# Fitting a nanobody to a DinB-like protein

This site asks a binder to meet greasy and charged groups side by side: methionine, proline and isoleucine share its loops and strands with arginine, lysine and glutamate. The target is a DinB-like domain-containing protein from unclassified Acidobacteriota, and the binder is a nanobody. All structures and binding changes here come from a computational model judging predicted interfaces, and none is measured.

Target sequence: MKRPEAGEYAESYANYISKVPGTDILSVLEAQRLQMLHLFAGRSERDGSFRYAAGKWTVKEVLGHITDTERIFAYRALRIGRGDMTPLPGFEQDDFVRNGGFAARTLADLAEEFGAVRSASIALFRSFDEEAWSRRGIASQKEVTVRALGFVTAGHQIHHRMILEERYFPAIPRA

Starting nanobody: EVQLVESGGGVVQPGGSLRLSCVASRITVENTPMAWYRQTPGNQRDWLATIYPNGKIYYADSVKGRFTVSRDNAKNTVYLQMNSLRPEDTALYYCRDFGRDYWGQGTLVTVSS

Predicted starting complex, target first:
Amino acid sequence: MKRPEAGEYAESYANYISKVPGTDILSVLEAQRLQMLHLFAGRSERDGSFRYAAGKWTVKEVLGHITDTERIFAYRALRIGRGDMTPLPGFEQDDFVRNGGFAARTLADLAEEFGAVRSASIALFRSFDEEAWSRRGIASQKEVTVRALGFVTAGHQIHHRMILEERYFPAIPRA
Amino acid sequence: EVQLVESGGGVVQPGGSLRLSCVASRITVENTPMAWYRQTPGNQRDWLATIYPNGKIYYADSVKGRFTVSRDNAKNTVYLQMNSLRPEDTALYYCRDFGRDYWGQGTLVTVSS
Repeated sequence: MKRPEAGEYAESYANYISKVPGTDILSVLEAQRLQMLHLFAGRSERDGSFRYAAGKWTVKEVLGHITDTERIFAYRALRIGRGDMTPLPGFEQDDFVRNGGFAARTLADLAEEFGAVRSASIALFRSFDEEAWSRRGIASQKEVTVRALGFVTAGHQIHHRMILEERYFPAIPRA
Repeated sequence: EVQLVESGGGVVQPGGSLRLSCVASRITVENTPMAWYRQTPGNQRDWLATIYPNGKIYYADSVKGRFTVSRDNAKNTVYLQMNSLRPEDTALYYCRDFGRDYWGQGTLVTVSS
């Protein structure tokens, strides 16, 4: 497995991809599944409803956003990896969060969904041969390869996990 | 080695039209997904349109309805017909073998009064 080259993705993804260590993306995705389950283990519903500032998402909303975004990235990887050249639409992440109903679900339920979605993503990426990994398509008006989508999936999780660990969890009041 | 040579750029007034050409060698445009991109200073190249071997053509939302891609297989050439040009269409325009990372050197389009 190799890292995506700069021509395989839009500049907006570069920060996500740069956070991903090494070249073994499947091992990174597997490790992240366990990391995310551990990150939310033992967290209360009160923690789940916390936002560190006005206008910011809650912990539940961040987790829901990670999961929703992964479903979109996997869908793109599926279609492009199968040779479907149809340009794929973008999505409005704030609208998805607003309409996601995450506050009404438990943090444990949201974490379980992430785990299931990540397992499905891993199965999909593992199924690709080198030709499929290298296939190029258009998503949100910008080119992207299946390989780049694999790395962006991992990097997007790292980005939001770091925000949770640095901005959310330290700011939650202790009882 | 693959060569792509863009031409047809120039200065045009707002509302005007230009037709860009991309002549290919060492690949056949009939059997290659061919794309047009543009680049403004300080930015990455933006995808505009792709024509696939099966004849399907897809356009970016920003140019749909104003730009048209066509090809002439006998001349091994892909065209970009640009209509209703606006100042924001000012850019360096590239053609590309979309299946690979082969680019032309670009042709400059300037839209100004």

Numbering is sequential along each chain, with no antibody scheme, and residues belong to the binder unless marked as the target's. Each mutant is made from, and compared with, the baseline, the best design so far.

## 1. Y52I, Y59G and F98T

In CDR2, Y52 rests on target M85 and Y59 grazes target Q141. In CDR3, F98 covers target R136, G137 and I138. Is the Y52I, Y59G, F98T mutant predicted to be a stronger or weaker binder than the baseline?

Prediction: Weaker. No reliable pose emerges. Losing aromatic packing is a plausible cause, but the three substitutions cannot be separated.

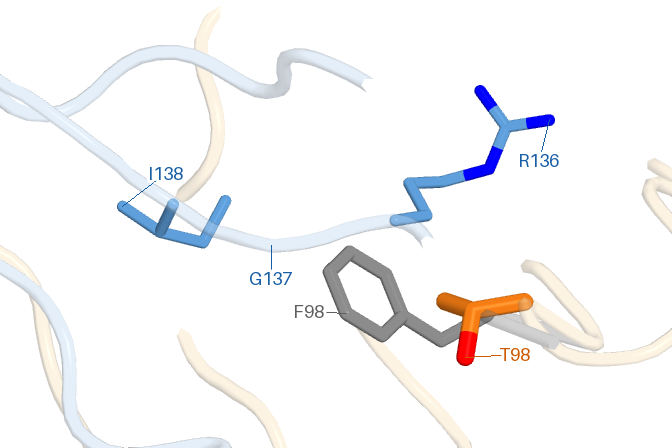
F98T is overlaid on the earlier pose, with the old side chain gray, the new one orange and target R136, G137 and I138 blue. Each close-up shows one of several predicted models, with close polar atoms joined by dashes; some don't hold up in repeat predictions, and the text doesn't count them.

## 2. G99K

G99 in CDR3 has no steady contact with the target. Does G99K make the nanobody less effective at binding in the model?

Prediction: No, more effective, and this mutant becomes the baseline. K99 only brushes target R136, while R96 gains a hydrogen bond to the backbone of target G7. The benefit may be indirect, perhaps from a less flexible loop.

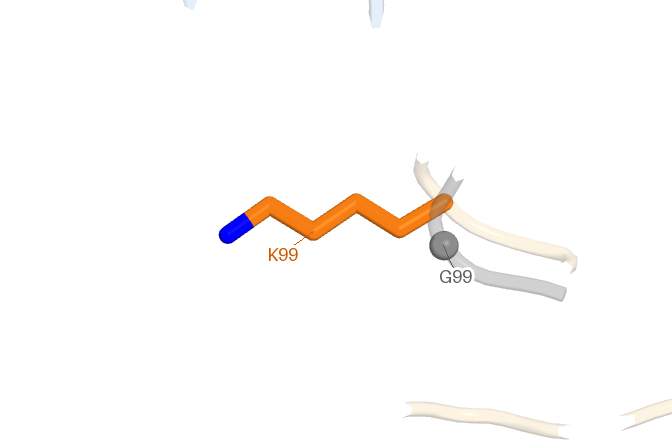
G99K is shown with no target residue near enough to draw.

## 3. Y52F

Y52 lies against target M85. How does predicted binding shift, if at all, when Y52F removes its hydroxyl?

Prediction: It shifts upward, and Y52F is carried forward. F52 touches both target M85 and P87, and P33 now meets that methionine too. Framework Q44 trades packing on target E11 for hydrogen bonds to the target backbone at A6 and Y9, while R96 loses its bond to target G7 and its packing on target R136. A purely nonpolar ring probably suits this greasy loop better.

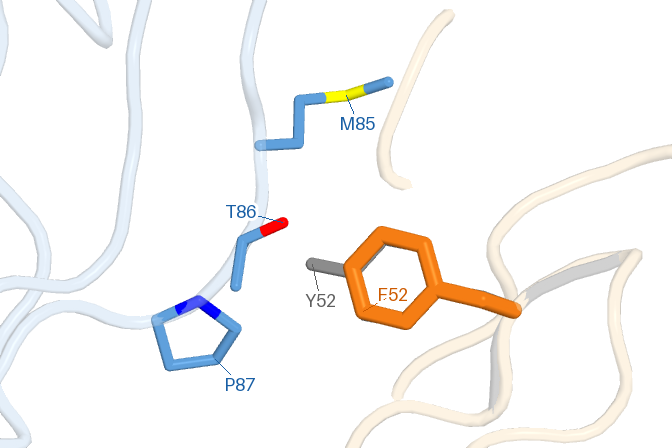
Y52F appears beside target M85, T86 and P87, with the old binder laid onto the new pose.

## 4. Y58F, F98G and R100K

Y58 in CDR2 sits on target T86 and P87, F98 spans target M85 and R136 to I138, and R100 in CDR3 has no steady partner. With Y58F, F98G and R100K, is the nanobody expected to hold on as well as before?

Prediction: No, far less well. The model cannot place it confidently. Removing the F98 ring is the most drastic change chemically, though this mutant does not isolate it.

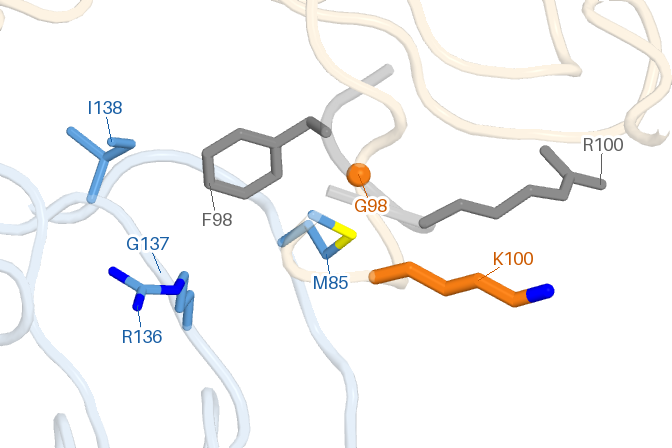
F98G and R100K are shown with target M85, R136, G137 and I138.

## 5. R100H

R100 makes no lasting target contact. Does R100H leave the predicted affinity intact?

Prediction: Yes, it is about the same, and the baseline keeps R100. Histidine finds no partner either, which probably explains the tolerance.

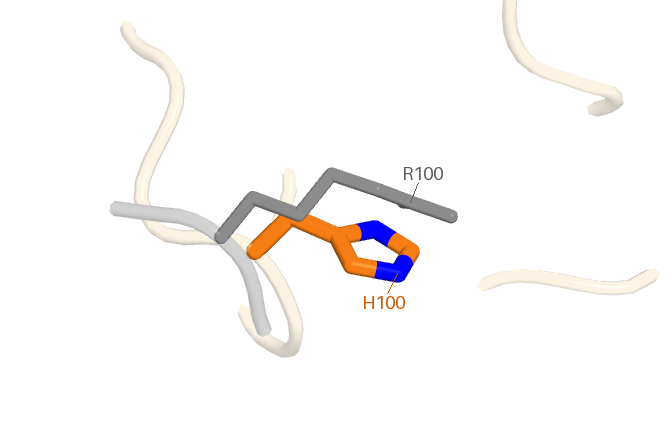
R100H is shown with no target residue in drawing range.

## 6. P33M, F52G and Y58L

P33 in CDR1, F52 and Y58 together cover the target loop from M85 to P87. Do P33M, F52G and Y58L leave the target bound more firmly in the model?

Prediction: No, far less firmly. There is no dependable pose to inspect. Changing three residues that meet one loop may spoil their combined fit.

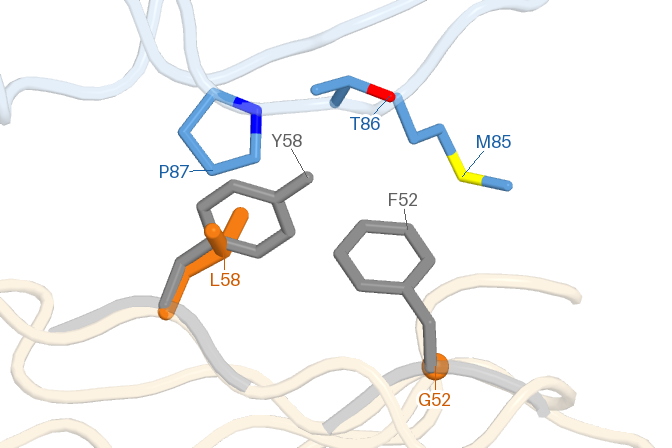
Y58L and F52G are overlaid on the earlier pose near target M85, T86 and P87.

## 7. Y58A

The Y58 ring lies across target T86 and P87. Is Y58A computed to bind more strongly or more weakly than the baseline?

Prediction: More weakly. A58 keeps target P87 but loses target T86, and framework D61 stops packing against target Q141. A methyl group seems too small to replace the ring.

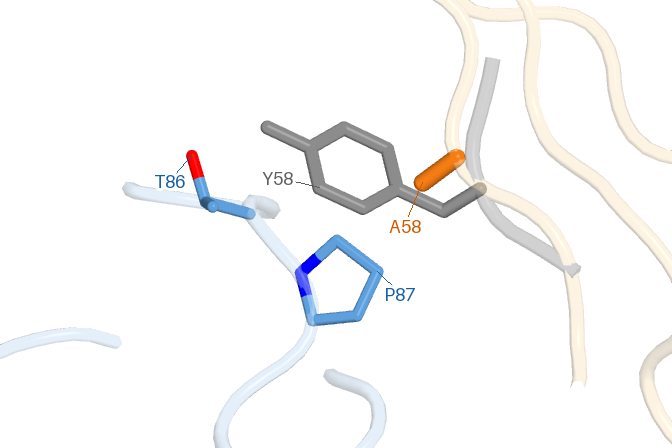
Y58A is shown with target T86 and P87.

## 8. Y58P

Y58P puts proline in place of the same ring on target T86 and P87. Does it render the modelled binder less effective?

Prediction: Yes, far less effective. No convincing pose is found. Besides removing the ring, proline restricts the backbone and lacks an amide hydrogen, which may explain why it costs more than alanine.

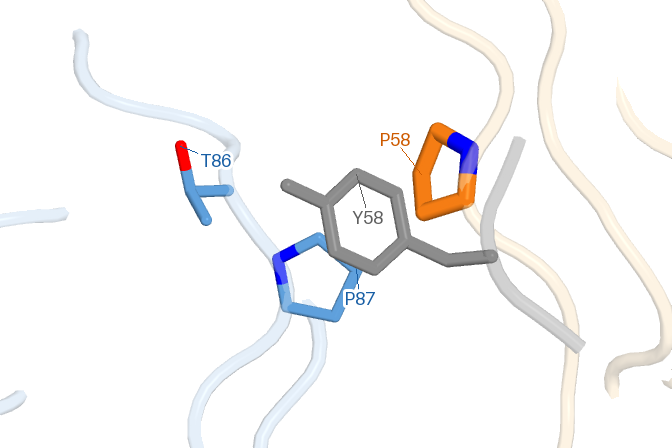
Y58P is shown next to target T86 and P87.

## 9. E30S, N31S and R100H

E30 and N31 in CDR1, like R100, have no steady target contacts. How, if at all, does computed binding shift with E30S, N31S and R100H?

Prediction: It shifts upward, and all three join the baseline. None of the new residues steadily touches the target, so contacts do not explain the gain. R100H alone is neutral, which suggests a role for one or both serines, or for the combination.

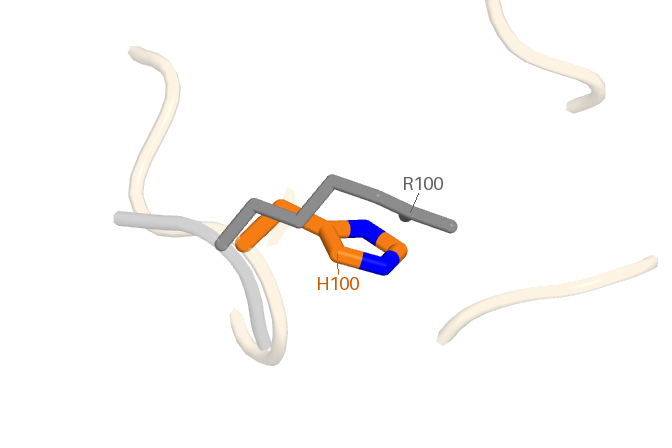
R100H appears with no target residue close enough to include.

## 10. F52S

F52 nestles against target M85 and P87. Is the F52S mutant predicted to hold the target as well as before?

Prediction: No, it holds on less well. S52 makes no steady contact. Although Y58 picks up target M85, Q44 loses its bonds to target A6 and Y9, and framework W47 loses contact with target Q141. Serine is probably too short and polar for this patch.

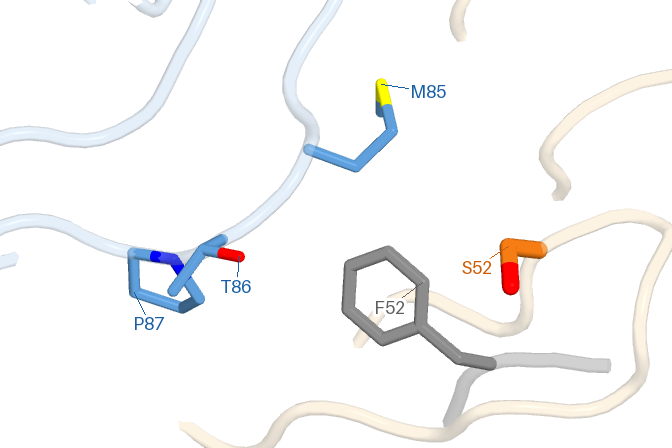
F52S is shown with target M85, T86 and P87.

## 11. R96H

R96 in CDR3 forms a salt bridge with target E143 and lies against target R136 despite their like charges. Does R96H leave the modelled affinity intact?

Prediction: No, affinity drops sharply. The mutant has no trustworthy pose. Histidine is shorter and mostly neutral, so losing the salt bridge probably outweighs any relief from repulsion.

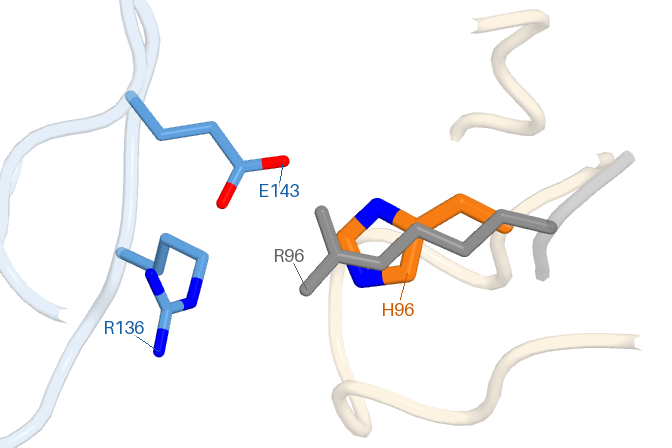
R96H is shown with target R136 and E143.

## 12. F52W

F52 contacts target M85 and P87, and F52W enlarges its ring. Is the target expected to be bound more firmly?

Prediction: No, far less firmly. W52 keeps target M85 but loses target P87. D61 also loses a hydrogen bond to target Q141, and K99 loses the packing it has by now on target M85. The bulkier ring may nudge the binder out of position.

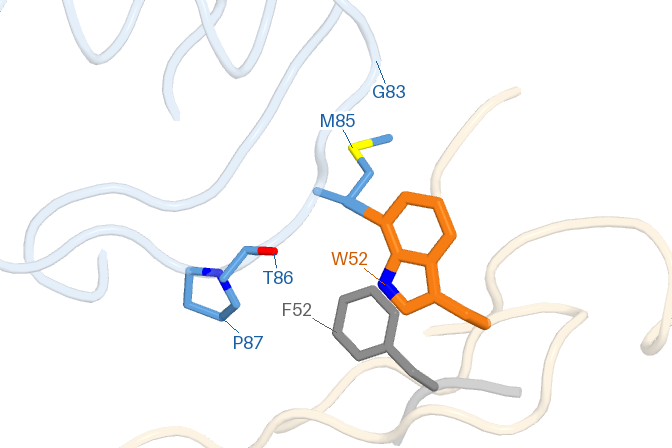
F52W is shown among target G83, M85, T86 and P87.

## 13. D101T

D101 in CDR3 lies against target R136 and forms a salt bridge with it. Is D101T a stronger or weaker binder in the model?

Prediction: Much weaker. T101 only skims target R136, and F98 loses its packing on that arginine. The negative charge probably both balances the arginine and holds it beside the ring.

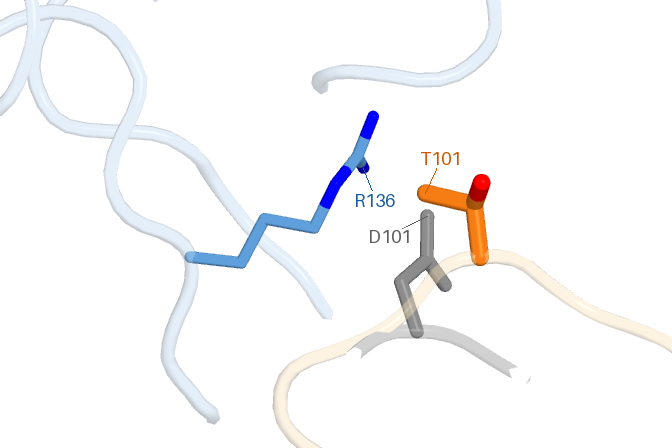
D101T is shown with target R136.

## 14. Y58F

Y58 rests on target T86 and P87. Does Y58F alone make predicted binding less effective?

Prediction: No, it is about equally effective, and the baseline keeps Y58. F58 preserves both contacts, suggesting that the ring matters here and the hydroxyl adds little.

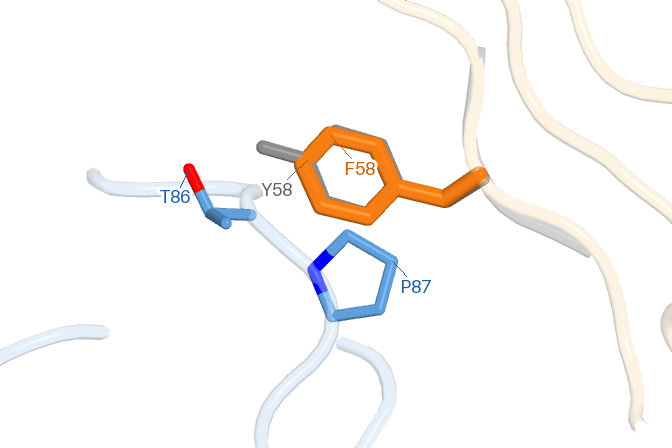
Y58F appears beside target T86 and P87.

## 15. F98G

F98 reaches from target M85 to target R136, G137 and I138. With F98G alone, does the modelled nanobody still hold on as well?

Prediction: No, far less well. G98 scarcely reaches target M85. Framework Y37 gains packing on target E143, but D61 loses packing and a hydrogen bond with target Q141, and K99 no longer rests on target M85. The ring appears to anchor the interface, and its loss could be enough to explain mutant 4.

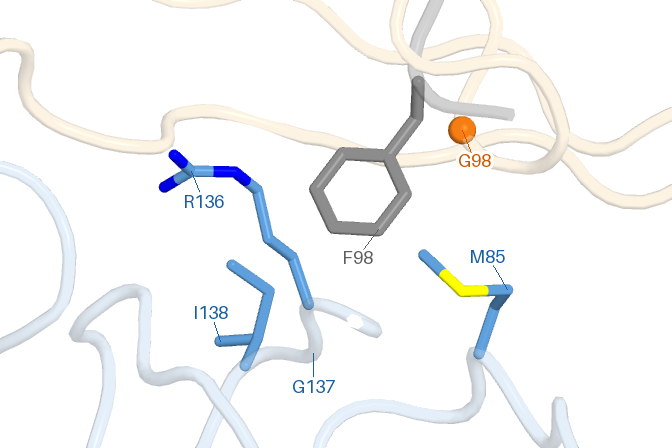
F98G is shown with target M85, R136, G137 and I138.

## 16. P33L, F52W and Y58N

P33 touches target M85, F52 touches target M85 and P87, and Y58 touches target T86 and P87. Are P33L, F52W and Y58N predicted to give a firmer grip?

Prediction: No, a much looser one. The model settles on no reliable pose. F52W is very costly by itself, so the effects of the other two remain unknown.

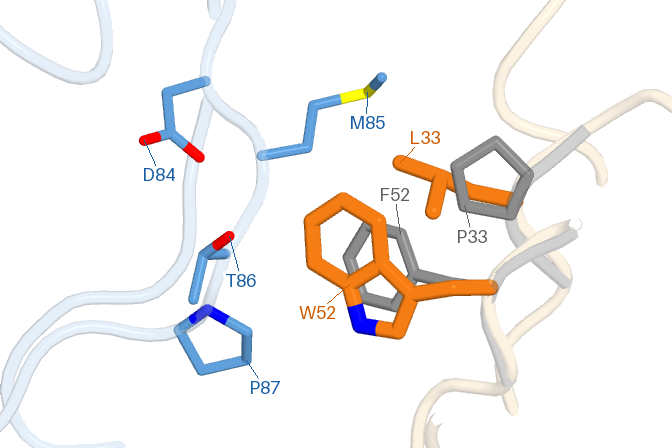
F52W and P33L are overlaid on the earlier pose near target D84, M85, T86 and P87.

## What the predictions favor

The best design is mutant 9, which carries E30S, N31S, Y52F, G99K and R100H. It is predicted to bind far better than the start, with moderate confidence in its modelled interface.

Final nanobody: EVQLVESGGGVVQPGGSLRLSCVASRITVSSTPMAWYRQTPGNQRDWLATIFPNGKIYYADSVKGRFTVSRDNAKNTVYLQMNSLRPEDTALYYCRDFKHDYWGQGTLVTVSS

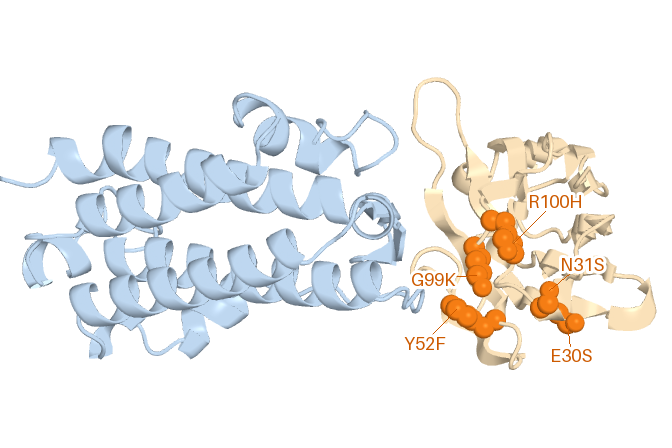
The whole final complex shows the target in pale blue and the binder in pale orange, with side chains that differ from the start as orange spheres.

The predictions favor aromatic rings of suitable size against the target's M85 to P87 loop. Phenylalanine does best among the residues tried at position 52, and either tyrosine or phenylalanine serves at 58. F98 links that loop to the target's R136 to I138 strand.

They also favor complementary charges, with R96 facing target E143 and D101 facing target R136. Lysine is preferred to glycine at 99, perhaps indirectly. The framework adds contacts that no substitution tests: Y37 and D61 hydrogen-bond to target E143 and Q141 respectively, Q44 bonds to the target backbone, D46 pairs with target K142, and W47 lies on target P87, I138 and Q141.

Positions 30, 31 and 100 leave room for change. The model disfavors serine or tryptophan at 52, alanine or especially proline at 58, removing the ring at 98, and giving up the charge at 96 or 101.